# Fitting a minibinder to a DUF3168 protein

An arginine stands out among the greasy side chains at this site on our target, a DUF3168 domain-containing protein from Acrocarpospora.

Target sequence: MASDPELISLLLDHLEDVRGRLSAARRARLDGLIKDLQDAGGDTAAIGELAVELRIELQLAGLPEDHPVRRALPTGSRLNPAFPVVDWGDVIARLQPEDLRRVIHRRLLAAPAYRVDEVEGSDDPDLIRLERADGGVQVPAFQFRERRPRALVLRINRLLEADEDPWGVAGWWLGPNAWLGSVPAELLDQPREPDLMPAARALAEGP

Starting 70-residue minibinder: MKKAEYYVNFVVQEFIEMLEAMDPDAVEEFKRDYEEFMERVRPKDLDVDEFLSELLEFMKRSLEKVAERR

This is the structural model for those sequences.
Amino acid sequence: MASDPELISLLLDHLEDVRGRLSAARRARLDGLIKDLQDAGGDTAAIGELAVELRIELQLAGLPEDHPVRRALPTGSRLNPAFPVVDWGDVIARLQPEDLRRVIHRRLLAAPAYRVDEVEGSDDPDLIRLERADGGVQVPAFQFRERRPRALVLRINRLLEADEDPWGVAGWWLGPNAWLGSVPAELLDQPREPDLMPAARALAEGP
Amino acid sequence: MKKAEYYVNFVVQEFIEMLEAMDPDAVEEFKRDYEEFMERVRPKDLDVDEFLSELLEFMKRSLEKVAERR
């Protein structure tokens, strides 16, 4: 596992190859991170924060296992590409609260989603719409059945006030839920689907 | 209305997985500490940034405790 300076040096040595393997969107994010690293100068704290984002993007790049940049990354966390198990202590030590919010938003954006033009009813005020860093908008896919919004989802989104906090409500749907013992979105079209509304009401009507 | 606790579960779950890899015996202590933390900070009383600041500090302390046990 390479240090932050070693990883950055390896990336720069292989940059065009890495860029060539990325989608346009991932390439744009990588380029932005590199520019931000250059702009950080000798600010060790800023460089550390940017290195967290860089490791995440490189883990998601799908590089071959024998690629020099891939070999510089931890191999132990395919279940958690955003927070490699080996590096968690270093990640936490370098994070600020605002960085944690950005990391959470990135994870929510990684969930399956449609573009607004791929589905019907995308202008419904109760539909969760998430703005990507490039300014585009995506709609989490769990909200739809056959490209049409699910009525139950829209009702729950209204109760939880998704129009005021789409990121928070997306987090409720996509994260593990202790009250339900599962991820709420996974209960859609399942025998336990009726449990969703009571769980949402319990949260909305808490003290 | 701020719904901070809705989406932090990703971070907490990943932290639990890290603890399992580093020191499996620490996981049950962390879960108890997390319940106490959530009761203490009462996320409904905080905006998202305040809650994330508290959560980050809680996670840093938990990691320090694991390091001290080793």
């Amino acid at each position: 596992m390479a240090s932050d300076p070693e990883l950055i040096s390896l990336l720069l040595d292989h940059l065009e190859d890495v860029r060539g393997r990325l989608s346009a969107a991932r390439r744009a994010r990588l380029d932005g991170l590199i520019k931000d690293l250059q702009d950080a100068g000798g600010d060790t704290a800023a460089i550390g924060e940017l290195a967290v984002e860089l490791r995440i993007e490189l883990q998601l790049a799908g590089l071959p296992e024998d690629h020099p940049v891939r070999r510089a990354l931890p191999t132990g966390s395919r279940l958690n590409p955003a927070f490699p198990v080996v590096d968690w202590g270093d990640v936490i030590a370098r994070l600020q609260p605002e960085d944690l919010r950005r990391v959470i938003h990135r994870r929510l954006l990684a969930a399956p989603a449609y573009r607004v033009d791929e589905v019907e009813g995308s202008d419904d005020p109760d539909l969760i719409r998430l703005e990507r860093a490039d300014g585009g908008v995506q709609v989490p896919a769990f909200q739809f059945r056959e490209r049409r919004p699910r009525a139950l989802v829209l009702r729950i989104n209204r109760l939880l006030e998704a129009d005021e906090d789409p990121w928070g409500v997306a987090g409720w749907w996509l994260g593990p839920n202790a009250w339900l013992g599962s991820v709420p979105a996974e209960l859609l079209d399942q025998p336990r689907e009726p449990d969703l509304m009571p769980a949402a009401r319990a949260l909305a009507e808490g003290p | 209305m701020k719904k901070a606790e809705y989406y932090v579960n990703f971070v907490v779950q990943e932290f639990i997985e890290m603890l399992e890899a580093m020191d499996p015996d620490a996981v049950e202590e962390f879960k108890r500490d997390y319940e106490e933390f959530m009761e203490r900070v009462r996320p409904k009383d905080l905006d998202v940034d305040e809650f994330l600041s508290e959560l980050l500090e809680f996670m840093k302390r938990s990691l320090e405790k694991v390091a001290e046990r080793r």

That arginine is the target's R107. Every structure and binding outcome here is a computer model's judgment, not a measurement. Replacements are always in the binder, and each round starts from the running best.

## Round 1: Y7F+E14R+D49E+L52P

Q: Could you tell me whether this variant loses or gains predicted affinity?

A: It loses heavily, and cannot be placed reliably. Binder E14 originally pairs with target R107, so arginine may be repelled there, while proline may disrupt the binder's helix 3.

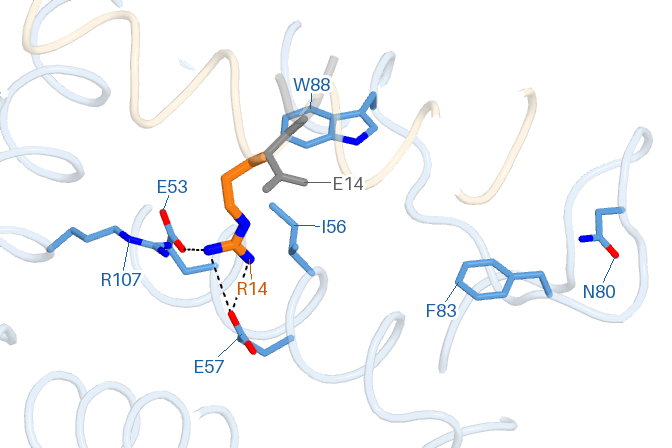
E14R near target W88 and R107, with the old side chain gray, the new orange and target residues blue. Only one of the repeated predictions is pictured each time, with dashes for its possible hydrogen bonds; the text goes by what most predictions agree on, which may be fewer bonds.

## Round 2: Y7L+F10R+A21V+L52H

Q: Would you expect these replacements to loosen the binder's hold?

A: Yes, the modelled hold loosens greatly, leaving no trustworthy pose. Binder F10 normally lies against target R107 and L108, and binder L52 against target L100 and R101. More polar side chains plausibly suit neither spot.

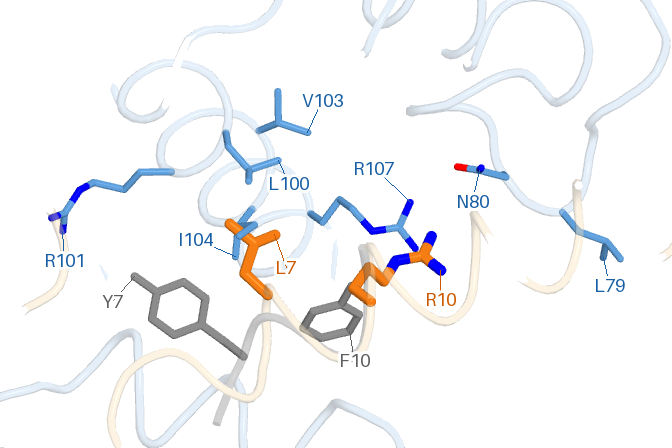
F10R and Y7L with target L100, I104 and R107.

## Round 3: Y7K+E14A+F15L+M18A

Q: Is this a worse binder than the running best?

A: Yes, it is predicted to bind far worse, with uncertain placement. The replaced Y7, F15 and M18 cover target I104, I92 and W88 respectively, so lost hydrophobic burial is a likely cause.

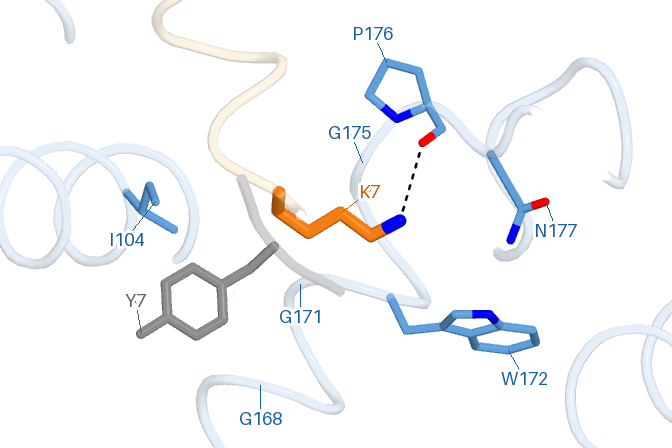
Y7K with target I104, G168 and W172.

## Round 4: E14P+D49P

Q: Does this pair lose or gain affinity?

A: It loses predicted affinity, and its position becomes doubtful. The prolines remove salt bridges to target R107 and R101 and may also distort their helices; we cannot separate these effects.

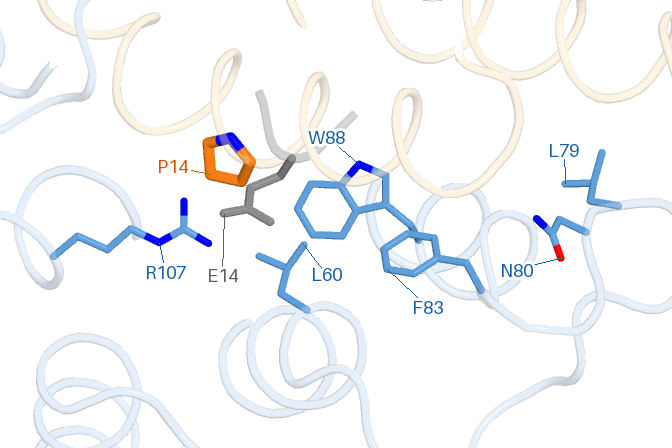
E14P with target L60, W88 and R107.

## Round 5: Y6V+M18I+V48W+L52I

Q: Should we expect a looser hold here?

A: Yes, much looser in the model, with no dependable pose. Valine may fall short of target W172 and L203, which binder Y6 reaches, and beta-branched residues favor helices less. Any of the four could contribute.

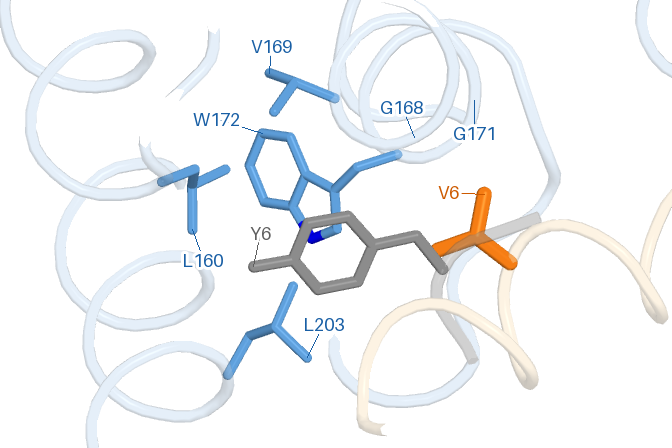
Y6V with target V169, W172 and L203.

## Round 6: E14V+L52A

Q: Is the binder worse after E14V+L52A?

A: Yes, far worse by prediction. Its placement is unresolved, but valine cannot pair with target R107, and alanine probably covers less of target L100 than leucine does.

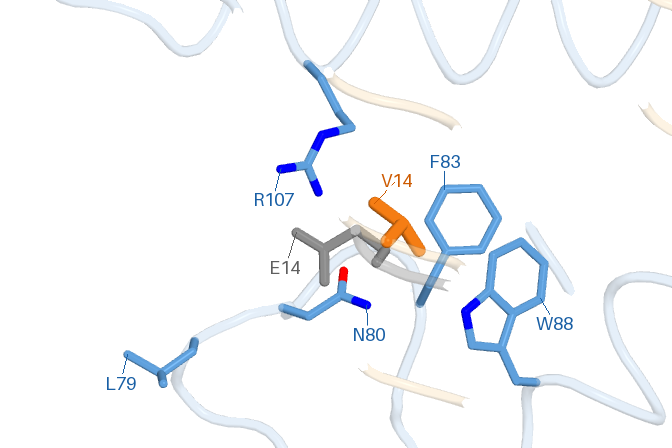
E14V with target F83, W88 and R107.

## Round 7: E14R+L52Y

Q: Can anyone tell me whether affinity falls or rises?

A: Predicted affinity falls, and no convincing pose emerges. Arginine again brings positive charge toward target R107, and tyrosine may fit poorly beside target L100. The starting design remains the running best.

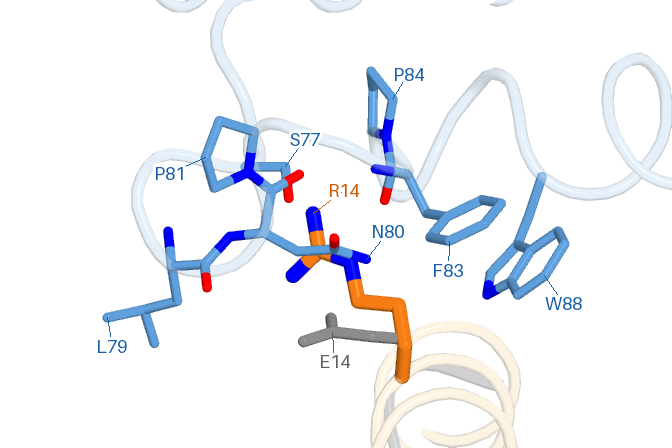
E14R with target N80, F83 and W88.

## Round 8: E14W+R70Q

Q: Would you expect E14W+R70Q to loosen the hold?

A: No, the predicted hold tightens, and both replacements carry forward. The pose shifts, and binder W14 trades the salt bridge for contact with target I56, V103 and R107. A broad ring can cover both hydrophobic side chains and an arginine, so it probably matters more than binder Q70, which only grazes target F83 and V85.

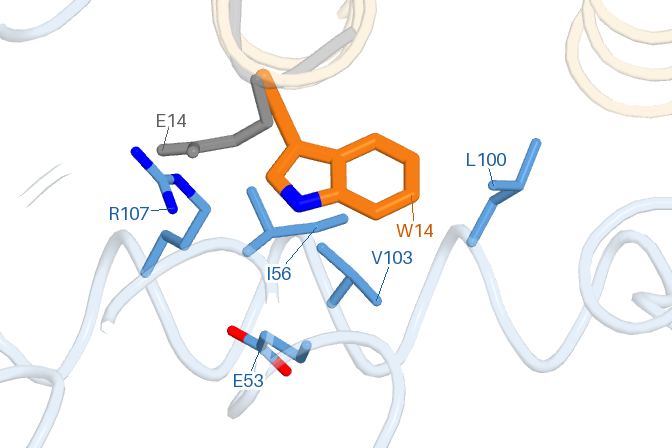
E14W with target I56, V103 and R107.

## Round 9: K3H+F10P

Q: Does K3H+F10P make a worse binder than the running best?

A: No, it is predicted to bind far better, and becomes the running best. Where binder K3 merely brushes target D165, histidine hydrogen-bonds to the backbone of target L160 and nestles against target G168 and L203, while its own backbone bonds to D165.

Binder P10 keeps phenylalanine's contacts with target R107 and L108, loses G171, L174 and G175, and adds I104. The new anchoring at position 3 may explain the gain, though neither replacement is tested alone.

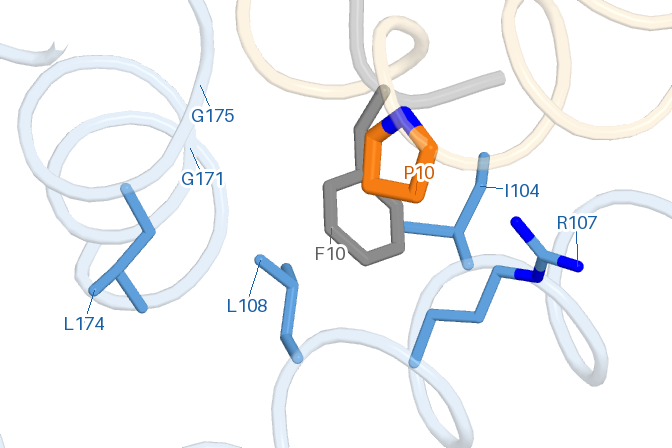
F10P with target I104, R107 and L108.

## Round 10: Y7E+L55E

Q: Please tell me, does this variant lose or gain affinity?

A: It loses a great deal of predicted affinity. Binder Y7 rests against target I104, W167 and G168 and hydrogen-bonds to target H105, whereas glutamate scarcely reaches I104. Binder position 55 also lets go of target L100. Charge seems ill suited to these largely nonpolar surfaces.

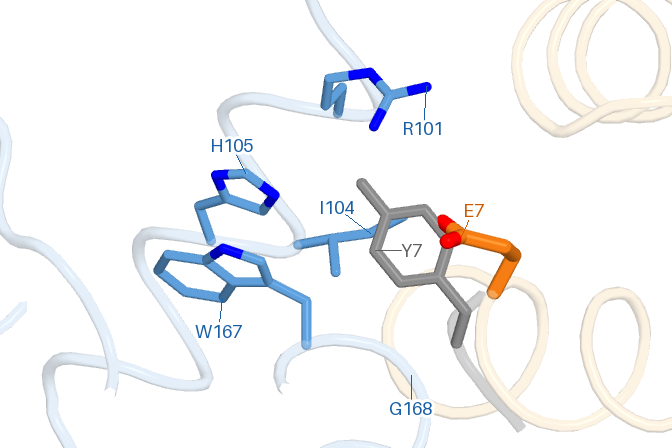
Y7E with target I104, H105 and W167.

## Round 11: V11A+K44L

Q: Would you expect the grip to slacken?

A: No, the computed grip is about the same, and neither replacement is kept. Binder A11 retains target I104 but loses L100 and V103. Binder W14 and M59 now reach target L100, perhaps compensating. Binder position 44 makes no lasting contact either way.

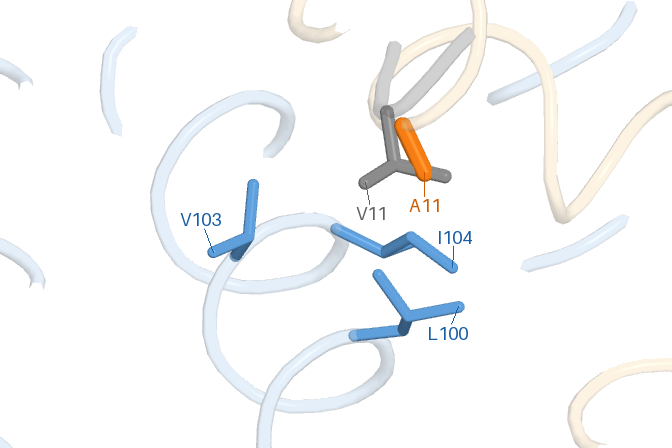
V11A with target L100, V103 and I104.

## Round 12: W14K+Q70R

Q: Is the binder worse after W14K+Q70R?

A: Yes, it is predicted to bind worse. Binder K14 forms a salt bridge with target E57, but sits near the positive target R29 and abandons target L95, V103 and R107. Binder R70 leaves target V85. The new ion pair apparently cannot repay the lost packing.

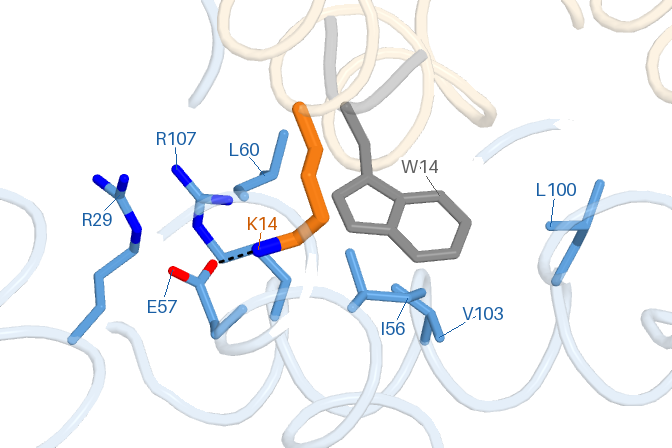
W14K with target R29, I56, E57 and R107.

## Round 13: Y7H+K44A+L56R+K60F

Q: Is affinity lost or gained with these four?

A: Predicted affinity is lost. Binder H7 hydrogen-bonds to target D165 and G168 but leaves I104 and H105. Binder R56 bonds to the target backbone, giving up leucine's fit against target P97 and L100, while binder F60 loses lysine's bond to target L95. Hydrophobic cover may be worth more here than added hydrogen bonds.

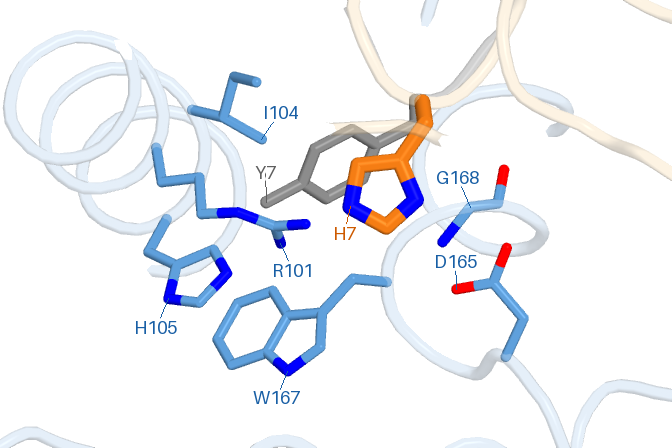
Y7H with target I104, H105, D165 and G168.

## Round 14: K2Y+Y7F

Q: Do you expect K2Y+Y7F to weaken the hold?

A: No, the modelled hold is essentially unchanged, and the running best stays. Binder F7 keeps tyrosine's neighbors without the hydrogen bond to target H105, suggesting that the ring matters more than the hydroxyl. Binder Y2 only skims target E161, where lysine sits closer.

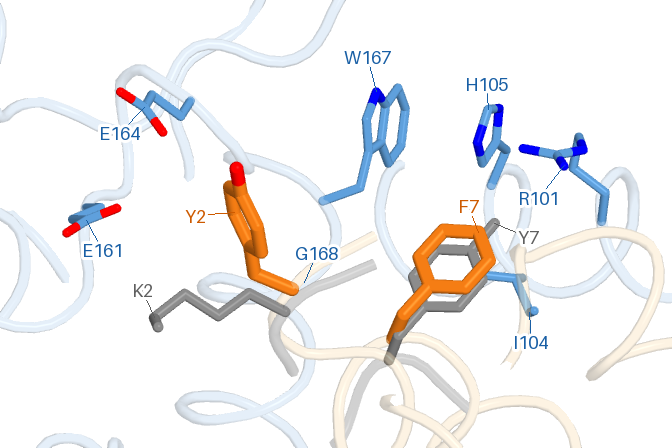
Y7F and K2Y with target H105, E161 and W167.

## Round 15: Y7N+E17L

Q: Does this variant bind worse than the running best?

A: Yes, far worse in the prediction, which cannot settle its placement. Asparagine removes the ring beside target I104 and W167, and leucine removes binder E17's salt bridges to target R26 and R107. Either loss could be responsible.

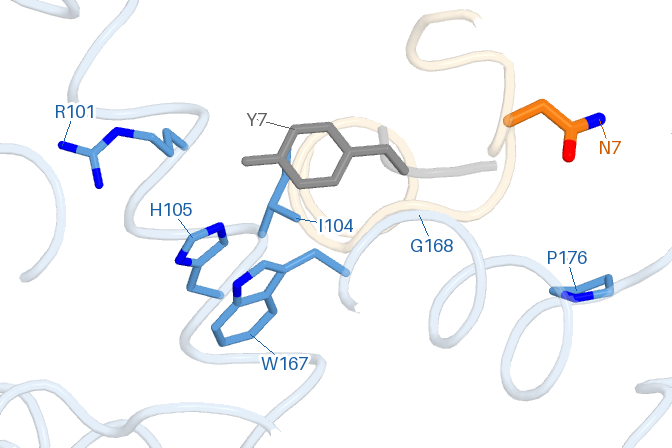
Y7N with target I104, H105 and W167.

## Round 16: Y6A+N9M+A21F+M22I

Q: Would you kindly say whether affinity is lost or gained?

A: Predicted affinity is gained, and all four carry forward. Binder F21 spans target L60 and W88, where alanine hardly reaches L60. Binder I22 adds target V85, and binder M9 settles against target P176. Binder A6 keeps target W172 but loses L203. The added hydrophobic contact plausibly outweighs that loss.

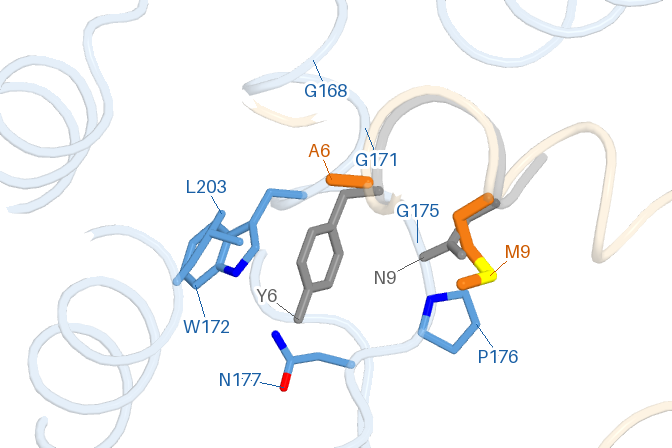
Y6A and N9M with target W172, P176 and L203.

## Round 17: V48E+S53K

Q: Would you expect V48E+S53K to loosen the hold?

A: No, the predicted hold barely changes, so neither is kept. Binder E48 gains a salt bridge to target R101, while binder position 53 still just brushes target P97. Contacts from binder K2 and H3 to target D165 are lost, possibly offsetting the bridge.

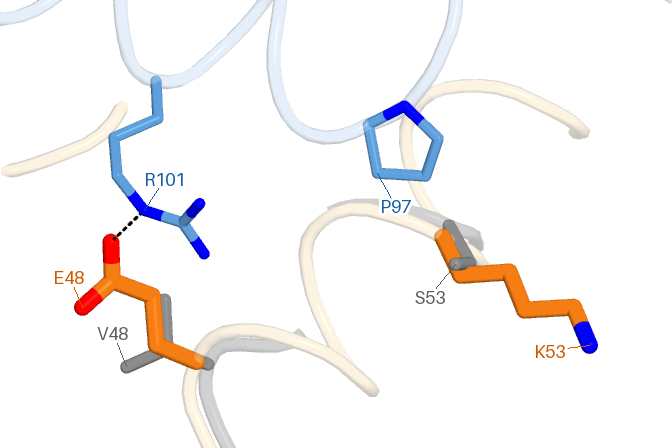
V48E and S53K with target P97 and R101.

## What this target wants

The overall best is the round 16 design, K3H+Y6A+N9M+F10P+E14W+A21F+M22I+R70Q. It is predicted to bind far better than the start, with a confidently modelled interface.

Final sequence: MKHAEAYVMPVVQWFIEMLEFIDPDAVEEFKRDYEEFMERVRPKDLDVDEFLSELLEFMKRSLEKVAERQ

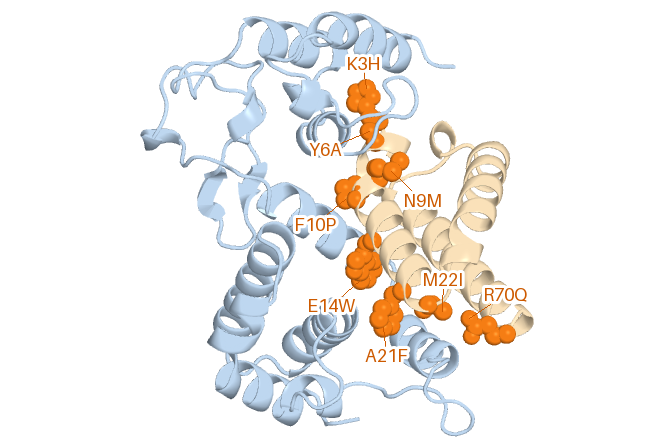
The final complex, with the target pale blue, the binder pale orange and side chains that differ from the start as orange spheres.

The predictions favor large rings along the binder's helix 1: tyrosine or phenylalanine at 7 against target I104 and W167, tryptophan at 14 across target I56, V103 and R107, and phenylalanine at 21, joining binder M18 and I22 around target W88. On helix 3, they favor leucines at 52, 55 and 56 around target L100.

Polar anchors complete the modelled interface: binder H3, introduced alongside P10, bonds to target L160 and D165, and binder E17 pairs with target R26 and R107.

The predictions disfavor charged or small polar residues at binder position 7, positive charge at 14, and exchanging helix 3's leucines for polar side chains. An extra salt bridge is no guarantee of improvement. Since every round combines replacements, each single-position preference remains an inference.